The starting design was a helical minibinder of 79 residues, set against the gp6-like head-tail connector protein of a phage from Enterobacterales. It lay on the target through its second and third helices. The structures and binding effects described here are all predictions from computer-built interfaces, and none was measured.

Target sequence: MTDFVTLKEVKDHLRRYIDEENDWLEDTISDASATVLDYVKGHRDEFIDEKGELIEGAALRRVRRGTLALIAVLDRIRAGEDKTAFPDGDLPFSVKAILRTLHVPTII

Starting binder sequence: MSAEERLLEDFREAVRELKEEVKDDDRDEVYRKIREFEREWLDKLEELGIEDEDDLIRLAERMQRALVRMERAVLDDNN

Predicted starting complex, target first:
Amino acid sequence: MTDFVTLKEVKDHLRRYIDEENDWLEDTISDASATVLDYVKGHRDEFIDEKGELIEGAALRRVRRGTLALIAVLDRIRAGEDKTAFPDGDLPFSVKAILRTLHVPTII
Amino acid sequence: MSAEERLLEDFREAVRELKEEVKDDDRDEVYRKIREFEREWLDKLEELGIEDEDDLIRLAERMQRALVRMERAVLDDNN
């Protein structure tokens, strides 16, 4: 499973440095990264190489930014601040806006 | 007024209109209309062509806050 952001980056983004949260944050990073990857998988080759390593560039920067935004939303849901921002199988509006250029819409 | 400010004002008005449209709908219908609304406005945001990533994120987060506020009011999920 490919993580797009590190524990340190997430703590810096949230401006909160509580070691007791590390396990939750690591699980959340893994979950958010998988969710973002599924959303942008049509452009996978722009930010993941043949060996599964990350490719630095504009696509990866956008993916990382969207991943951080998603983690911030998940953190607010855990705190009881948002409930409906993340319906099953969907992403928050702000996350979709950040990742829009990397998403292949469903063809009907 | 900038194009970004105009988009945000138009979005807020559209959110108010959506709120009135769905106020008597059941939960599934509210969610379905919200997802359709989001798709429409993601298209409008993309058409604006904001190149500065921070500007895009800031505008998108403002739009999301207005939408979440409306969702809470209609769905009563936090009461």

The binder's Leu42, Ile57, Ala60 and Met63 covered a largely nonpolar patch formed by the target's Phe93, Ser94, Ala97 and Ile98, and its Gln64 hydrogen-bonded to Phe93 and Ser94. Salt bridges lay around this patch: binder Glu38 to target Lys96, binder Asp43 and Glu46 to target Arg100, binder Glu53 to target Arg62, and binder Arg72 to target Asp82. Each round mutated the parent sequence, meaning the best binder so far, and was compared with it.

The first round, Q64H, left predicted binding unchanged. On the third helix, glutamine had hydrogen-bonded to the target's Ser94 and to the backbone there and at Phe93. Histidine gave up those bonds but rested against both residues and reached the target's Pro92, so ring packing may have offset the loss.

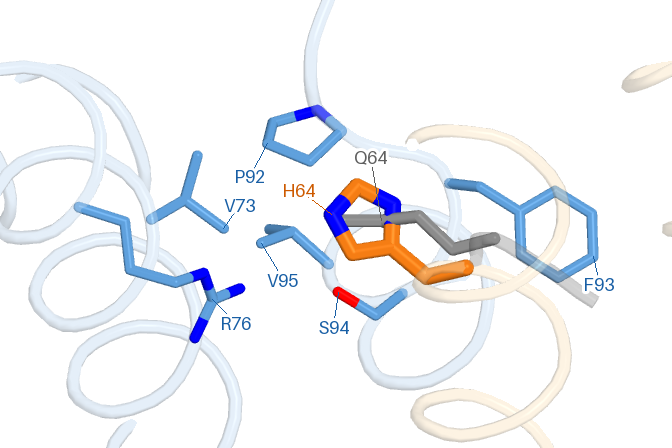
Q64H near the target's Pro92, Phe93 and Ser94, with the old side chain in gray, the new one in orange and target residues in blue. Dashes in these pictures mark polar contacts in a single prediction; some don't hold up in repeat predictions, and the text doesn't count them.

R72K also made no real difference to predicted binding. Arginine, further along the third helix, had held the target's Asp82 and the backbone of Glu81, whereas lysine found no lasting partner. Those links to the target's loop were apparently dispensable.

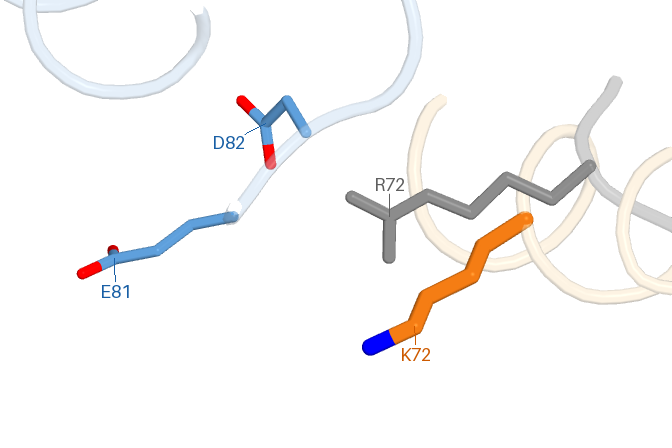
R72K beside the target's Glu81 and Asp82.

With Q64H/D77A, predicted binding again stayed level. Histidine lay against the target's Pro92 and Ser94, while position 77, in the binder's terminal loop, made no stable contact as either aspartate or alanine.

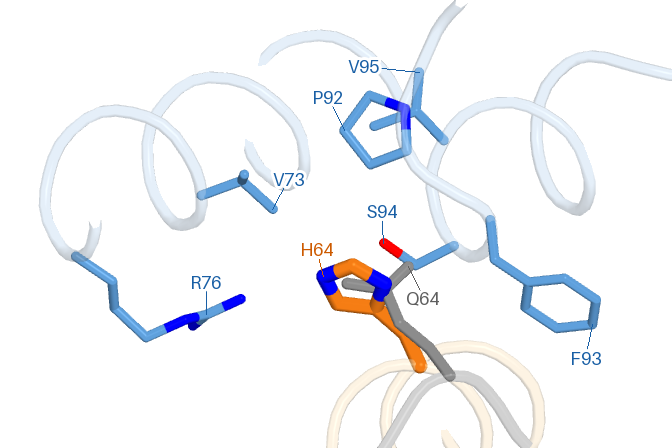
Q64H with the target's Val73, Arg76 and Pro92 through Val95.

Round four tried E53R, and predicted binding was unchanged. Reversing this charge on the third helix broke the salt bridge to the target's Arg62. However, the binder's Ile50 backbone picked up that arginine, and its Trp41 and Leu45 met the target's Phe93, perhaps compensating. The starting design was still the parent sequence.

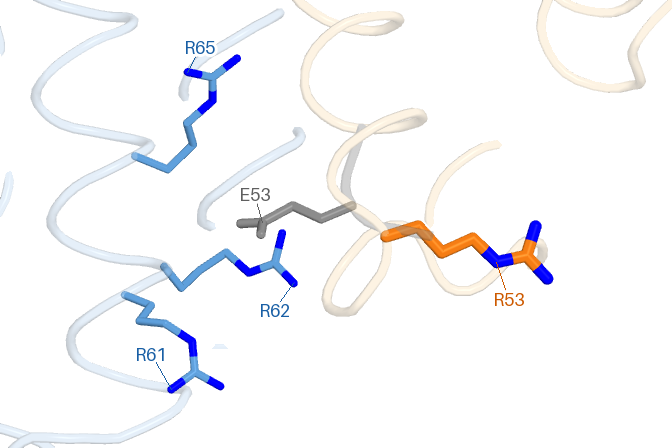
E53R with the target's Arg61, Arg62 and Arg65.

Q64H/R72K/D77W improved predicted binding and became the parent sequence. Histidine now touched the target's Val73 as well as Pro92, Phe93 and Ser94, and the binder's Val68 settled against target Asp82. Lys72 only grazed the target's loop, and Trp77 had no consistent partner. Q64H and R72K had each been neutral alone, but the tryptophan was never tested separately, so the gain belonged to the combination.

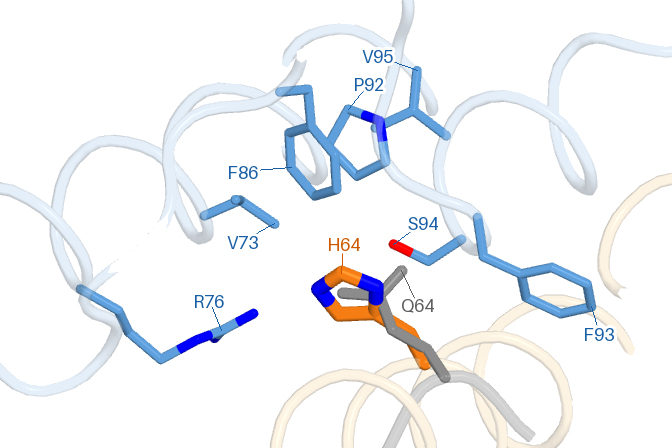
Q64H among the target's Val73, Arg76, Phe86 and Pro92 through Val95.

A60P/L67A sharply reduced predicted binding, and the model could not place the binder reliably. Both original residues, on the third helix, had only brushed the target around Phe93. Proline lacks the backbone hydrogen a helix needs and may have distorted this one, though shortening the leucine could also have cost support.

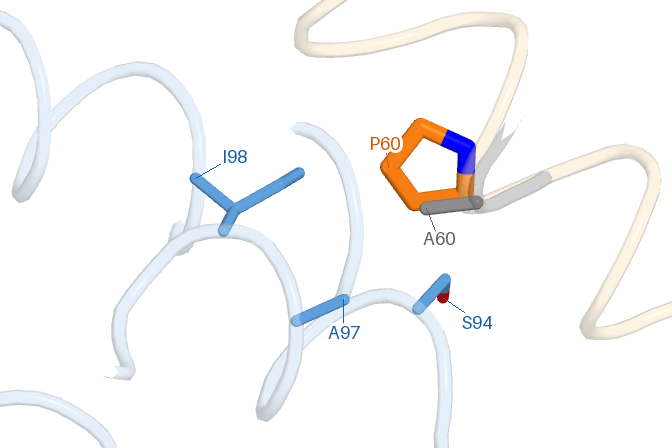
A60P next to the target's Ser94, Ala97 and Ile98.

Predicted binding also fell steeply with E38R/E53R/E61D, leaving no trustworthy arrangement of the complex. The three glutamates had formed salt bridges with the target's Lys96, Arg62 and Arg76, respectively. E53R had been tolerated in the starting design, but reversing two charges and shortening a third acidic side chain probably removed too much of the match to this basic surface.

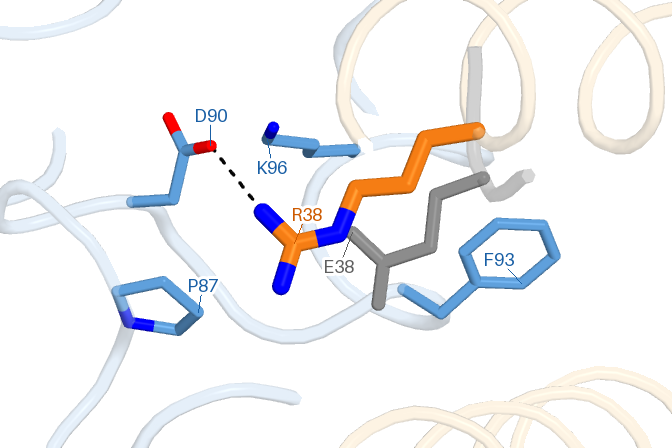
E38R near the target's Pro87, Asp90, Phe93 and Lys96.

In round eight, I34V/I57V improved predicted binding, and both mutations were carried forward. Each trimmed one carbon from a nonpolar side chain. Position 34, on the second helix, remained without a stable target contact, and Val57 on the third met the target's Arg65 and Ile98 just as isoleucine had. The contacts did not explain the gain.

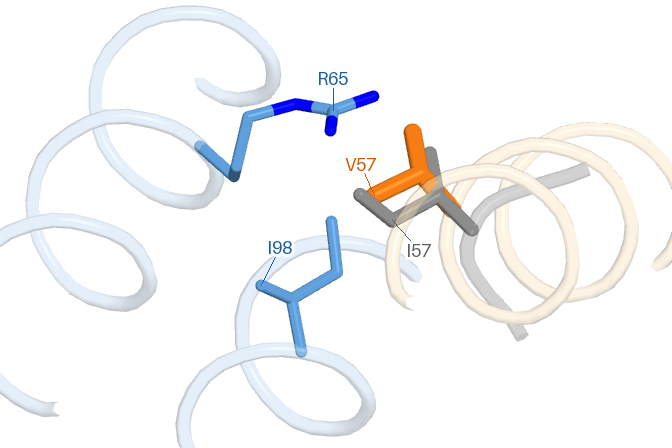
I57V beside the target's Arg65 and Ile98.

R65L left predicted binding where it was. The binder's Arg65, on the third helix, had sat close to the like-charged Arg76 of the target, and leucine removed that pairing while scarcely reaching it. Elsewhere, new hydrogen bonds came with lost packing at the target's Phe93 and Ser94, which may have evened things out.

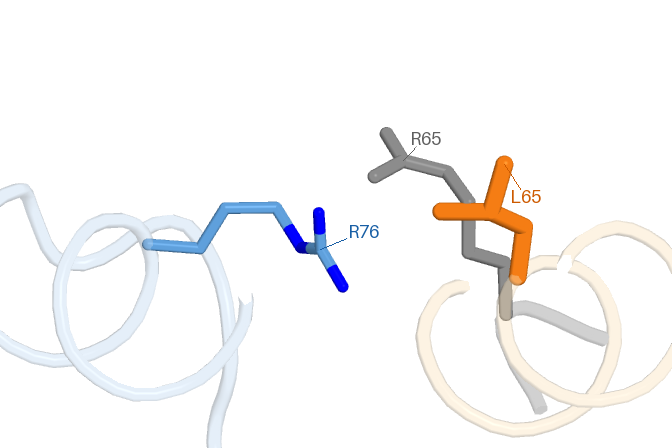
R65L opposite the target's Arg76.

R65F, at the same position, greatly reduced predicted binding. The ring lay against the target's Arg76, usually a reasonable pairing, so the contacts offered no clear cause. Since leucine had removed the same charge harmlessly, the ring's bulk or shape was the likelier problem.

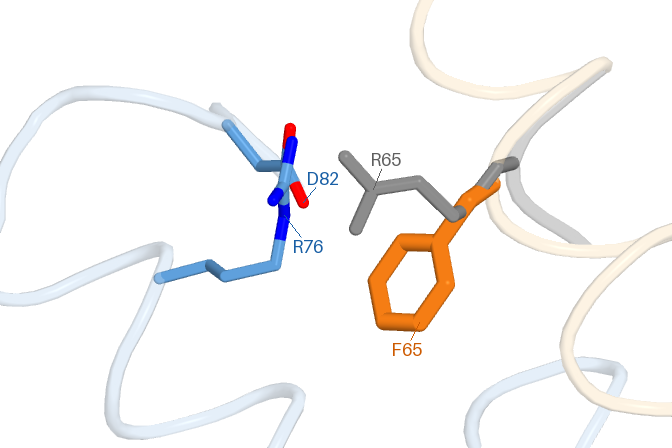
R65F with the target's Arg76 and Asp82.

Next came E38K/E71R, with a large reduction in predicted binding. On the second helix, lysine abandoned the glutamate's salt bridge to target Lys96 and paired with the target's Asp88 and Asp90 instead. Arg71, on the third helix, gained a contact with target Pro87. These attractive-looking contacts did not account for the result. The Lys96 bridge may have been worth more, but neither mutation was tested alone.

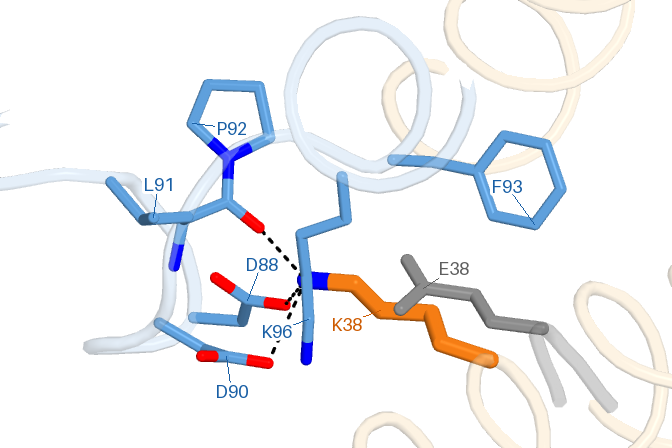
E38K among the target's Asp88, Asp90, Phe93 and Lys96.

L42F/H64F/L75I cut predicted binding heavily, and no dependable binding geometry emerged. Leu42, on the second helix, had fitted among the target's Phe93, Lys96, Ala97 and Arg100, and His64 among its Val73, Pro92, Phe93 and Ser94. The binder's Leu75 had had no regular partner. Larger rings at the two central positions may have crowded the interface.

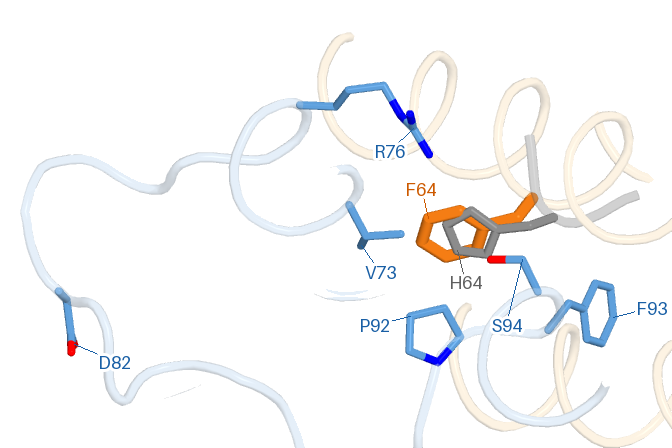
H64F with the target's Val73, Arg76, Asp82 and Pro92 through Ser94.

Predicted binding was unchanged by L42I. Isoleucine kept the leucine's contacts with the target's Phe93, Lys96, Ala97 and Arg100, suggesting that this site accepted a different branching pattern when size and nonpolar character were preserved. The parent sequence kept its leucine.

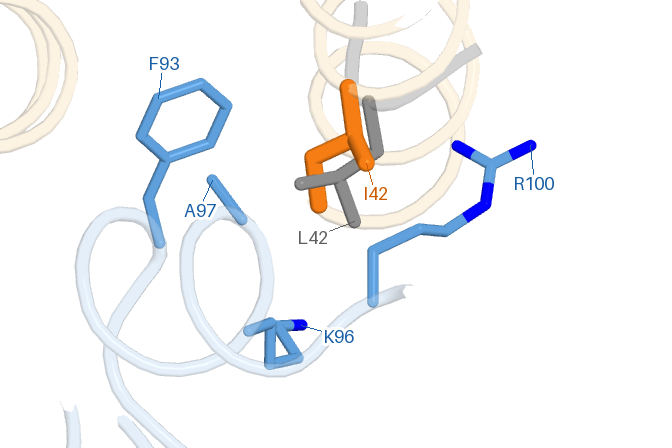
L42I amid the target's Phe93, Lys96, Ala97 and Arg100.

L75N had no appreciable effect on predicted binding either. Near the end of the third helix, leucine had made no persistent target contact, and asparagine only skimmed target Lys83. This peripheral position seemed to accept polar and nonpolar side chains alike.

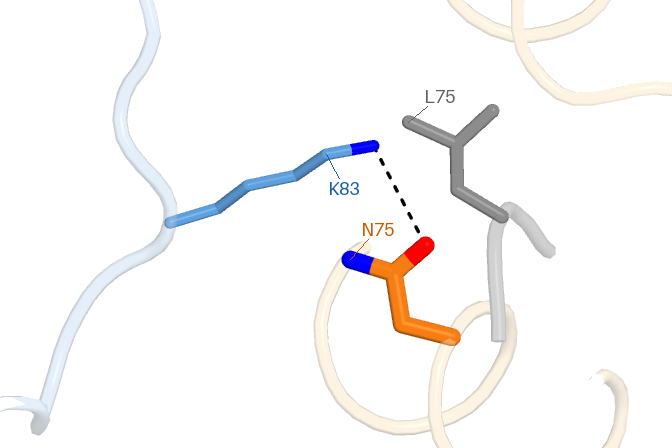
L75N near the target's Lys83.

Round fifteen, L42R/R65N/E71D, reduced predicted binding by a wide margin. Arg42 still touched the target's Phe93, Lys96 and Ala97, but it put a positive charge on that patch, close to the lysine's own. The binder shifted, and its Glu38 lost the bridge to Lys96. Asn65 hardly reached target Arg76, and position 71 stayed out of contact. The new arginine was a plausible culprit, though it was not isolated.

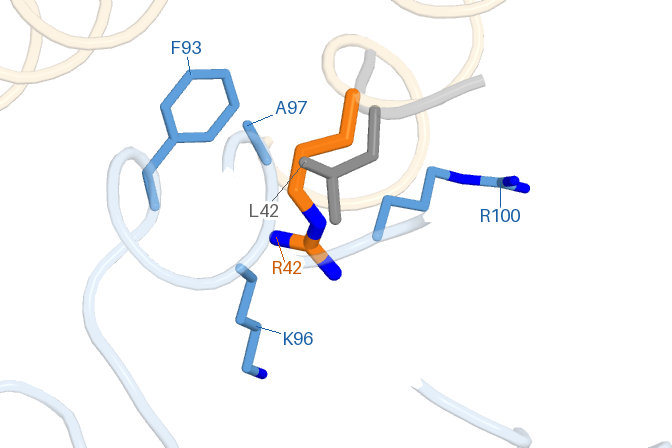
L42R with the target's Phe93, Lys96, Ala97 and Arg100.

E4L improved predicted binding and joined the parent sequence. Neither glutamate nor leucine at this first-helix position made a lasting target contact. Elsewhere, the binder's His64 let go of target Phe93 and hydrogen-bonded to Asp82, while its Trp77 came to rest on the target's Asp82 and Lys83. The effect was presumably indirect, perhaps because leucine favors helices, but the contacts did not show how it arose.

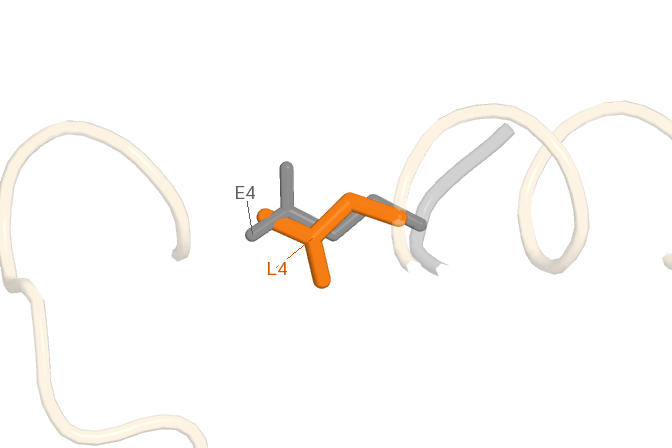
E4L, with no target residue near enough to be drawn.

With L42S/D43E/L56Y, predicted binding dropped far, and the binder's placement became uncertain. Serine was probably too small and polar to cover the target's Phe93 and Ala97 as leucine had. The other mutations lengthened the acid that bridged to target Arg100 and put a large ring where leucine had only skirted target Arg62, Ala97 and Ile98. Any of these could have contributed.

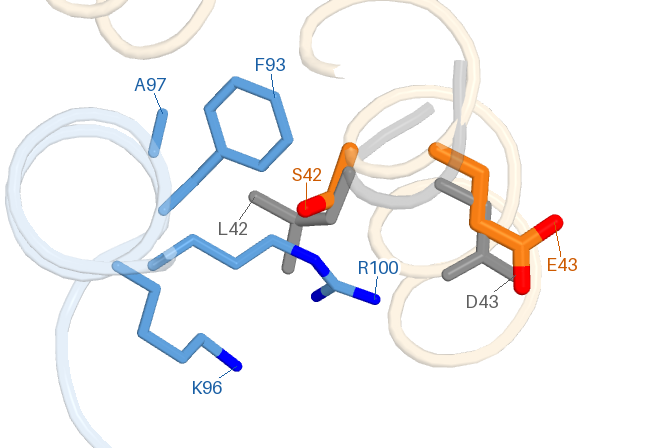
L42S/D43E laid onto the parent sequence's pose, with the target's Phe93, Lys96, Ala97 and Arg100.

A60M/V68P strongly reduced predicted binding, and the model settled on no convincing complex. Ala60 had nestled against the target's Ser94 and Ile98, where methionine may not have had room. Val68 had touched target Asp82, and proline there risked disrupting the third helix.

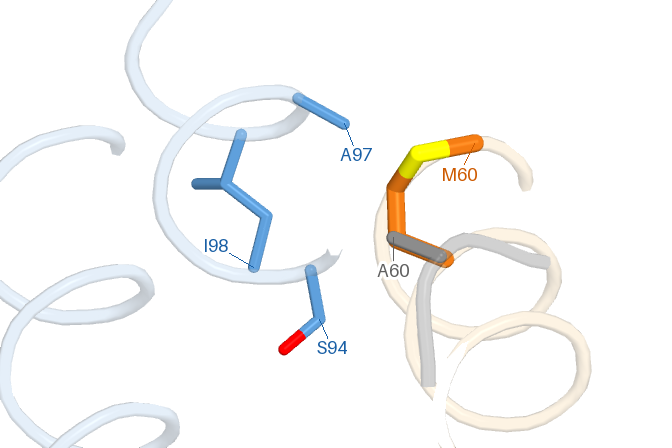
A60M beside the target's Ser94, Ala97 and Ile98.

R35E left predicted binding unchanged. Arginine, on the second helix, had made only glancing contact with target Pro87. Glutamate came near the like-charged target Asp90, and the binder's Trp77 lost its loop contacts, but its His64 gained a hydrogen bond to the backbone of target Ser94. The exchange apparently cost little, and the mutation was not kept.

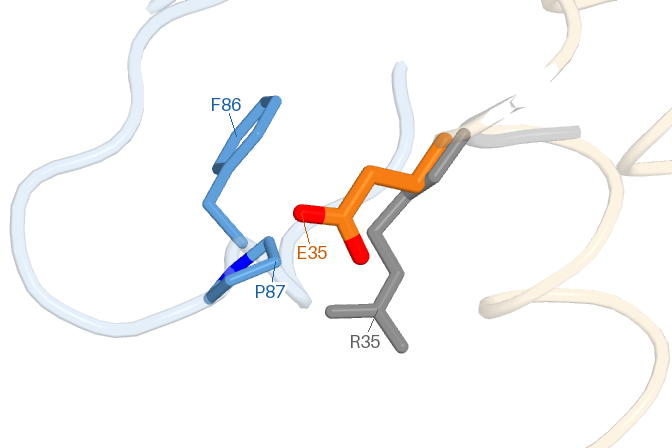
R35E near the target's Phe86 and Pro87.

The best design overall was therefore the one from round sixteen, carrying E4L/I34V/I57V/Q64H/R72K/D77W. Its predicted binding was greatly improved over the start, and its interface was modelled with confidence.

Final binder sequence: MSALERLLEDFREAVRELKEEVKDDDRDEVYRKVREFEREWLDKLEELGIEDEDDLVRLAERMHRALVRMEKAVLDWNN

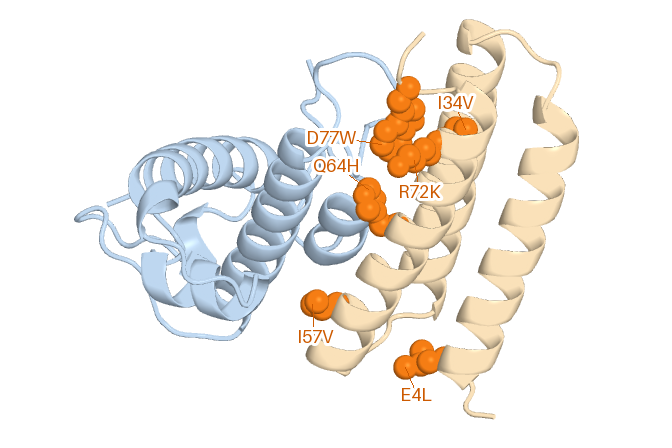
The final complex, with the target in pale blue, the binder in pale orange and side chains that differ from the start as orange spheres.

For this target, the predictions favored a close nonpolar fit over Phe93, Ala97 and Ile98. The binder supplied it with leucine or isoleucine at 42, valine at 57 and a small alanine at 60, flanked by Trp41 and Met63. Its His64 sat between the target's Val73, Pro92 and Ser94 and hydrogen-bonded to Asp82, while its Val68 and Trp77 leaned on the loop around that aspartate.

Around this core, the favored design answered the target's basic residues with acids: binder Glu38 for Lys96, Asp43 and Glu46 for Arg100, Glu53 and Asp54 for Arg62 and Arg65 between them, and Glu61 for Arg76. Not every salt bridge was needed, as binder positions 53 and 72 showed, and positions 35 and 75 also tolerated change.

The clearest thing for the binder to avoid was phenylalanine at 65. The predictions also went against proline in the third helix, a positive charge at 38, larger side chains at 60, phenylalanine at 64, and aromatic, basic or small polar residues at 42, although each of these appeared only alongside other mutations.